Shaping a minibinder against the APBB1IP PH domain

A tyrosine on a β-strand was the landmark of this site, offering its backbone for strand pairing and its ring for packing. It belonged to the target, the PH domain of human amyloid beta A4 precursor protein-binding family B member 1-interacting protein (APBB1IP). All structures and binding outcomes described here were computed, and none was measured.

Target sequence: VPELEGALYLKEDGKKSWKRRYFLLRASGIYYVPKGKTKTSRDLACFIQFENVNIYYGTQHKMKYKAPTDYCFVLKHPQIQKESQYIKYLCCDDTRTLNQWVMGIRIAKY

Starting minibinder, 89 residues: SRRSLREILDEMVPLLEAFAKRASPSNARAIREVIELLRSPDGEEAVILVSEDGRSEFERDDGGLIEVIVDLDVSRRLIELVIEARENA

The two are predicted to dock like this:
Amino acid sequence: VPELEGALYLKEDGKKSWKRRYFLLRASGIYYVPKGKTKTSRDLACFIQFENVNIYYGTQHKMKYKAPTDYCFVLKHPQIQKESQYIKYLCCDDTRTLNQWVMGIRIAKY
Amino acid sequence: SRRSLREILDEMVPLLEAFAKRASPSNARAIREVIELLRSPDGEEAVILVSEDGRSEFERDDGGLIEVIVDLDVSRRLIELVIEARENA
Repeated sequence: VPELEGALYLKEDGKKSWKRRYFLLRASGIYYVPKGKTKTSRDLACFIQFENVNIYYGTQHKMKYKAPTDYCFVLKHPQIQKESQYIKYLCCDDTRTLNQWVMGIRIAKY
Repeated sequence: SRRSLREILDEMVPLLEAFAKRASPSNARAIREVIELLRSPDGEEAVILVSEDGRSEFERDDGGLIEVIVDLDVSRRLIELVIEARENA
């Protein structure tokens, strides 16, 4: 699994606002460092586990959800069939970063 | 030059129509609902989610998602169209 980490824009649940958050890719999921903690593995908090989660490519998040860039991907369980807090909308600064994260997640899942 | 969003959405329709002919009854019904959405003005504002495993989801006006399941060839072509739509925005 590639050692990928960096800032992504995360859509706030139920809002059309986005916050820049720092994430770390691991084999089991995406993690973050809680306030006052470090990047050591035991201190990481889970943002989302990859079990039963699919990666989707999306359109129109900039217009519909006011995403700050067009380089978005979505993580969701396939059984979720409506907009909800359990659908994670993420957005990158550029195409290269998007490709790195999507490919990294694929490698981690398979 | 780049194609309009309408042109890209219109290209999705024949891919979905062709696949609907061999889909299960429930999947074919969902595909026809998606085709109606894509042909309508609402289609230009719909969020479209396409995965590599054959699942695609299309957002209705009420925020709900219509899920259709296609084969990997159709999925790959839909992903290409979604990427093109994103780059033209």

The binder's first strand paired with the target, V50 making backbone hydrogen bonds with that tyrosine, Y57, and I48 with target T59. Binder I79 and V82, on the third helix, also rested against the tyrosine. Nearby, binder E52, E57 and E59 formed salt bridges with target R106, K76 and K64, respectively. Each round applied mutations to the best binder so far, called the baseline.

Round 1 combined I48V, E52R and E59Q. Besides their salt bridges, the loop residue E52 had hydrogen-bonded to target Y57 and the second-strand E59 to target Y65, while I48 had paired with target T59. The set was predicted to impair binding severely and was discarded. No reliable bound arrangement emerged. Repulsion between the new arginine and target R106 was a plausible cause, though no mutation was isolated.

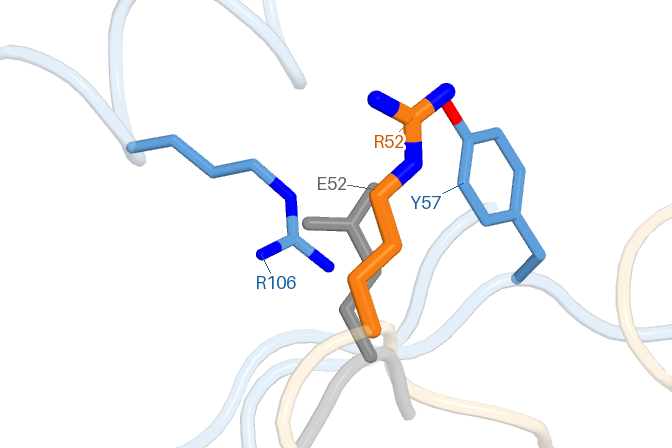
Binder E52R beside target Y57 and R106, with the old side chain gray, the new one orange and target residues blue. Throughout, dashed lines are the polar contacts of just the one model drawn; the text follows the consensus of the predictions, so the two can differ.

Round 2 replaced the same bridging glutamates and binder E57, which had lain against target Y56 and K76, through E52N, E57M and E59W. Predicted binding was impaired, and the starting design stayed. Again the binder could not be placed with confidence. Removing all these negative charges together may have suited the basic surface poorly, as may the added bulk.

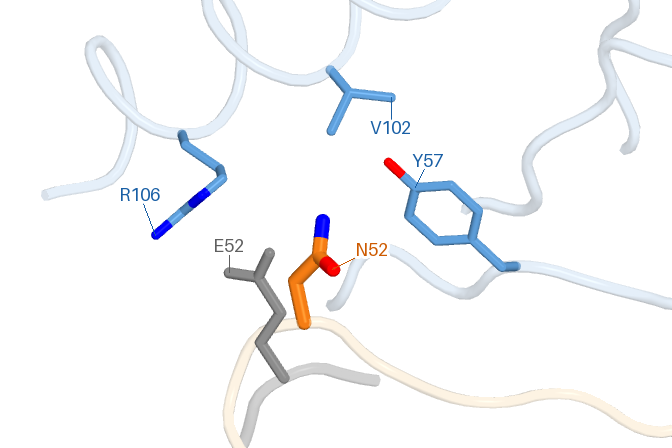
Binder E52N with target Y57, V102 and R106.

Round 3 tested L65W on the third strand, where leucine had only grazed target Q81. This mutation was predicted to improve binding greatly, and it entered the baseline. The tryptophan lay against target K76, Q81 and I87, although binder D53 lost its hydrogen bond to target N54. The broad ring probably covered a patch that leucine could scarcely reach, including the nonpolar stems of the lysine and glutamine.

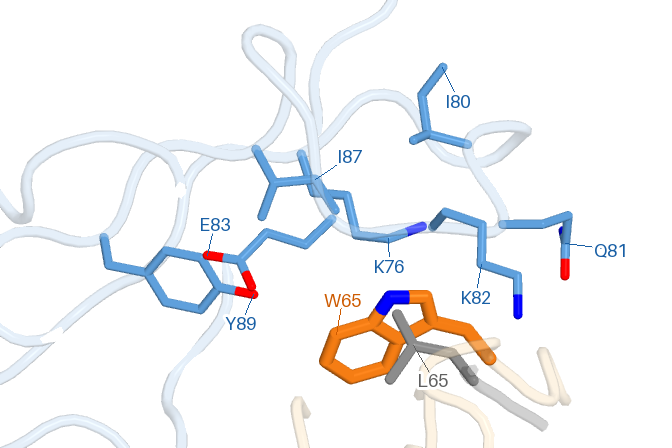
Binder L65W among target residues including K76, Q81 and I87.

Round 4 made E59Q alone, removing the charge that had paired with target K64. Modelled binding was essentially unchanged, so the baseline stood. Glutamine hydrogen-bonded to target K64 and Y65, suggesting that a neutral polar group could stand in for the salt bridge.

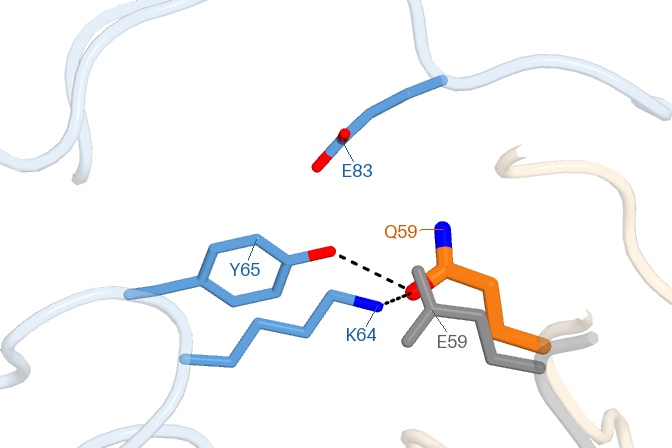
Binder E59Q near target K64, Y65 and E83.

Round 5 brought L49Q, E57D and V82T. The first-strand leucine had touched target Y56 and V74, the glutamate target Y56 and K76, and the valine target Y57, G58 and T59. Together the mutations were predicted to impair binding, and they were dropped. Glutamine kept the leucine's partners and added a hydrogen bond to target H61. The shorter aspartate held its salt bridge but lost target Y56, and threonine lost target Y57. Poorer coverage of the tyrosines, or the cost of burying polar groups, may have outweighed the new bond.

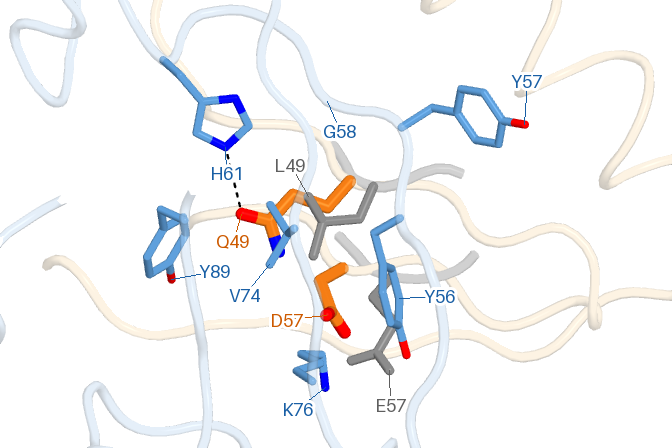
Binder L49Q and E57D with target residues including Y56, H61, V74 and K76.

Round 6 altered the binder's C-terminal end with R86Q and A89N. The arginine, on the third helix, had leaned on target D70, whereas the alanine had no lasting partner. A large improvement in binding was predicted, and both were carried forward. Q86 hydrogen-bonded to the backbone of target G58 and C72 and nestled against target D70 and Y71, while N89 only brushed target K62 and D70. An amide can both donate and accept hydrogen bonds, which made glutamine a likely fit for exposed backbone, but its share of the gain was not isolated.

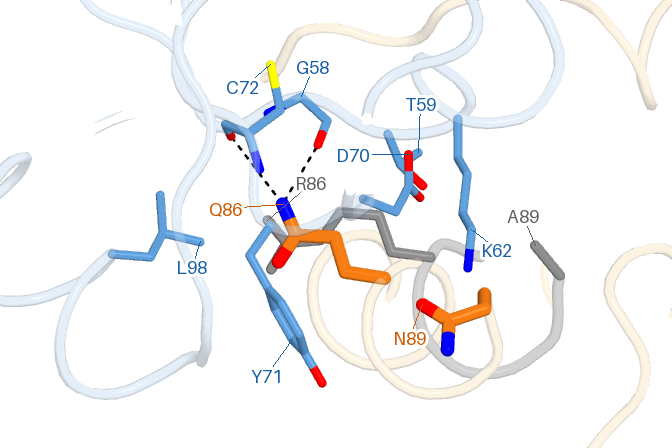
Binder R86Q and A89N with target residues including G58, K62, D70, Y71 and C72.

Round 7 repeated E59Q on the new baseline, where the glutamate had engaged target K64 and Y65. The prediction hardly moved, and the mutation was set aside. Glutamine retained the hydrogen bond to target Y65, so the salt bridge again appeared dispensable.

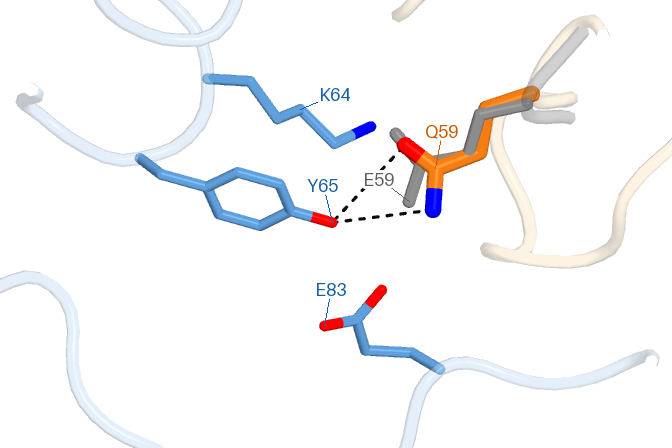
Binder E59Q alongside target K64, Y65 and E83.

Round 8 introduced E52L, replacing the loop glutamate that had both touched and formed an ion pair with target R106. Predicted binding stayed about level, leaving the baseline in place. Leucine settled against target Y57 and R106, and elsewhere binder D62 gained a salt bridge to target K82. These contacts may have offset the lost ion pair, or that pair may have contributed little.

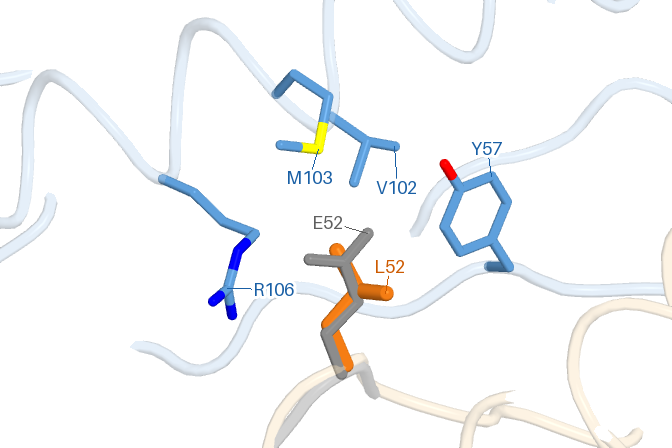
Binder E52L with target Y57, V102, M103 and R106.

Round 9 joined A46T, E59Q and W65F. The loop alanine had skimmed target T59 and Q60, the glutamate had engaged target K64 and Y65, and the tryptophan had covered target K76 and Q81. The combination was predicted to improve binding and became the baseline. T46 remained peripheral, and Q59 kept the bond to target Y65. F65 contacted target K76, Q81, K82 and I87, and backbone hydrogen bonds linked it to target Q81 and binder G63 to target E83. The smaller ring perhaps let the third strand sit closer to this target loop. E59Q alone had been neutral, but W65F and A46T were never tested separately.

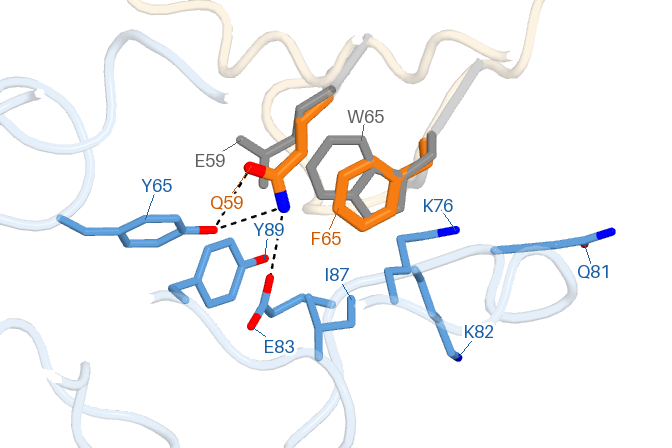
Binder W65F and E59Q with target residues including Y65, K76, Q81, K82 and I87.

Round 10 placed L5T in the first helix, where leucine had rested on target Q60. No appreciable change in binding was predicted, and leucine was retained. Threonine hardly reached target Q60, which instead gained a hydrogen bond from binder N89. The original contact was probably minor or easily replaced.

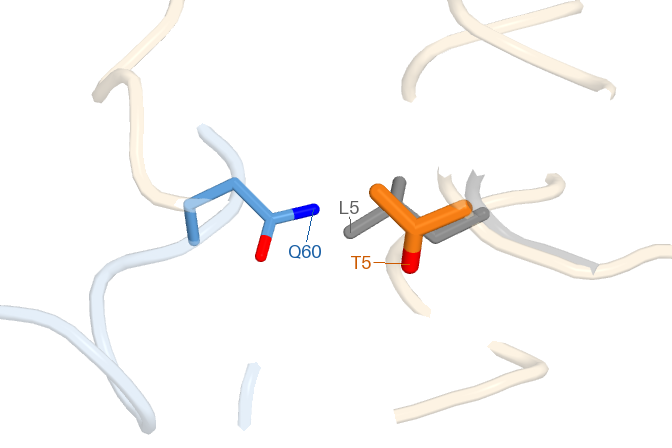
Binder L5T beside target Q60.

Round 11 comprised E52L, Q86E and N89Q. E52 had paired with target R106, Q86 had bonded to the backbone of target G58, D70 and C72, and N89 had bonded to target D70. These mutations impaired predicted binding and were not kept. Leucine still touched target R106, but E86 shifted to target T59 and the backbone of Q60, and Q89 lost target D70. Since E52L alone had been neutral, suspicion fell on the helix end. A carboxylate cannot donate hydrogen bonds as an amide does, and it may also have been repelled by target D70.

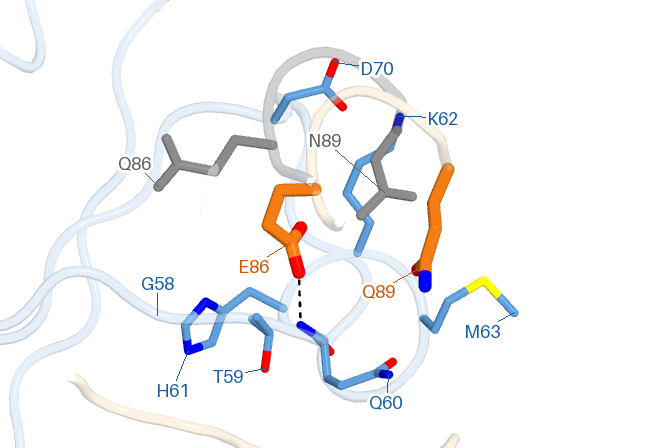
Binder Q86E and N89Q with target residues including G58, T59, Q60 and D70.

Round 12 tried I48V, S56A and N89Q. The isoleucine had paired with target T59, the second-strand serine had no consistent contact, and the asparagine had bonded to target D70. Binding was predicted to be much the same, and the baseline held. Valine preserved the strand pairing, alanine stayed out of contact, and Q89 hydrogen-bonded to target Q60 and D70. This apparent tolerance pointed further toward E52R in round 1 and Q86E in round 11 as the damaging mutations.

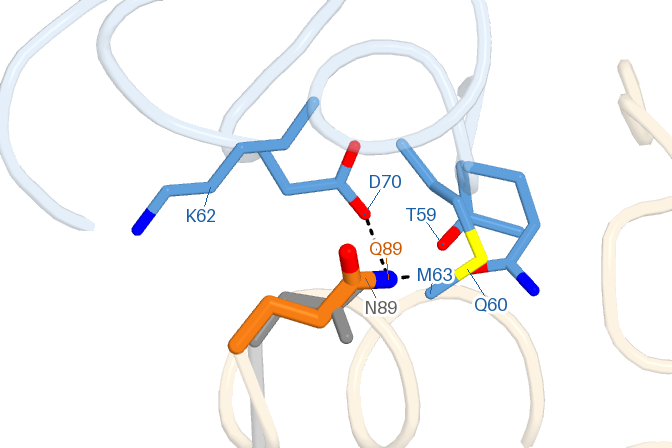
Binder N89Q near target T59, Q60, K62, M63 and D70.

Round 13 combined V47Q, S51Y and G64Y. The loop valine had sat against target Q60, H61 and K64, the first-strand serine against target Y56, and the third-strand glycine had just reached target Q81 and K82. The prediction was a severe impairment of binding, and the set was rejected. Q47 kept only target H61, now with a hydrogen bond. Y51 spread across target I55, Y56, R106 and Y110, and Y64 met target Q81. These contacts did not readily explain so large a loss. The added bulk may have displaced the binder, since its third helix gave up contacts with target G58, T59 and D70.

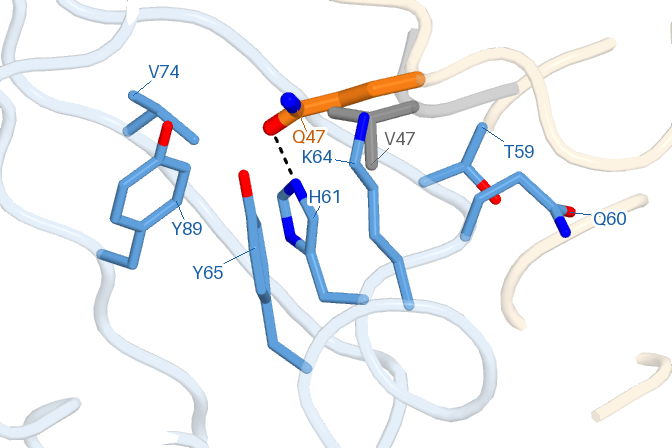
Binder V47Q among target residues including Q60, H61, K64 and Y65.

Round 14 paired E87W with N89Y, replacing a third-helix glutamate hydrogen-bonded to target T95 and the asparagine bonded to target D70. Computed binding neither improved nor declined appreciably, and neither mutation was adopted. Tryptophan lay against target D70, Y71 and T95, while tyrosine made only glancing contact with target K62 and M63. New packing seemed to balance the lost hydrogen bonds.

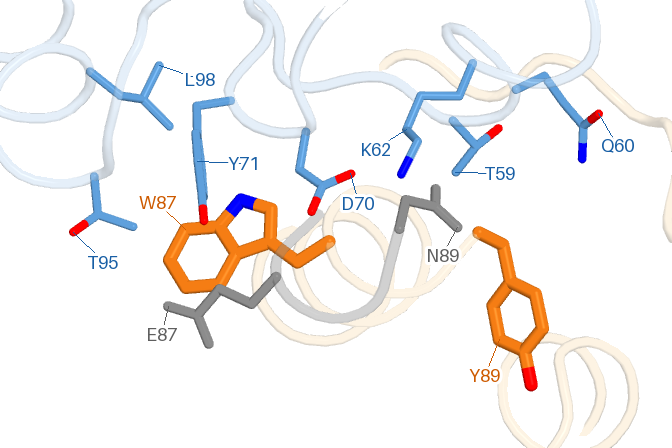
Binder E87W and N89Y with target residues including K62, D70, Y71 and T95.

The best design was therefore that of round 9. It differed from the start by A46T, E59Q, L65F, R86Q and A89N, which together were predicted to improve binding greatly, and its interface was modelled with confidence.

Final sequence: SRRSLREILDEMVPLLEAFAKRASPSNARAIREVIELLRSPDGEETVILVSEDGRSEFQRDDGGFIEVIVDLDVSRRLIELVIEAQENN

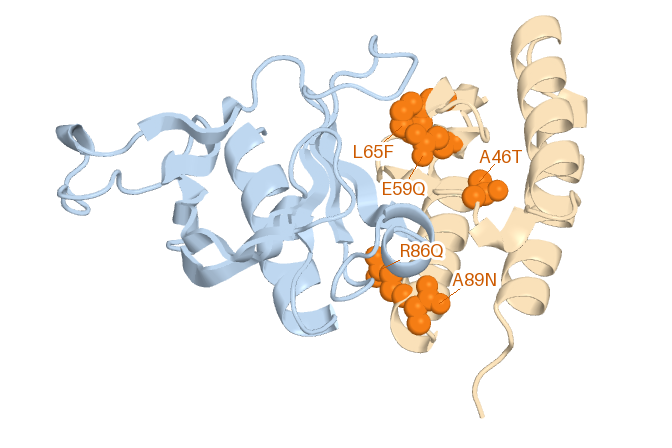
The whole final complex, with the target pale blue, the binder pale orange and side chains that differ from the start as orange spheres.

The predictions favored a binder that paired its backbone at positions 48 and 50 with target T59 and Y57, flanked by nonpolar side chains at 47, 49, 79 and 82. The gains came with an aromatic ring at binder position 65, against target K76, Q81 and I87, and with glutamine at 86, bonded to the target backbone at G58 and C72 and accompanied by an amide at 89. The best design retained binder E57 against target Y56 and K76, whereas the salt bridges from positions 52 and 59 could each be given up singly. Judging only from combined mutations, the predictions disfavored a positive charge facing target R106, a negative charge at binder position 86, loss of all the bridging glutamates at once, polar replacements at binder 47, 49 and 82, and bulky rings at binder 51 and 64.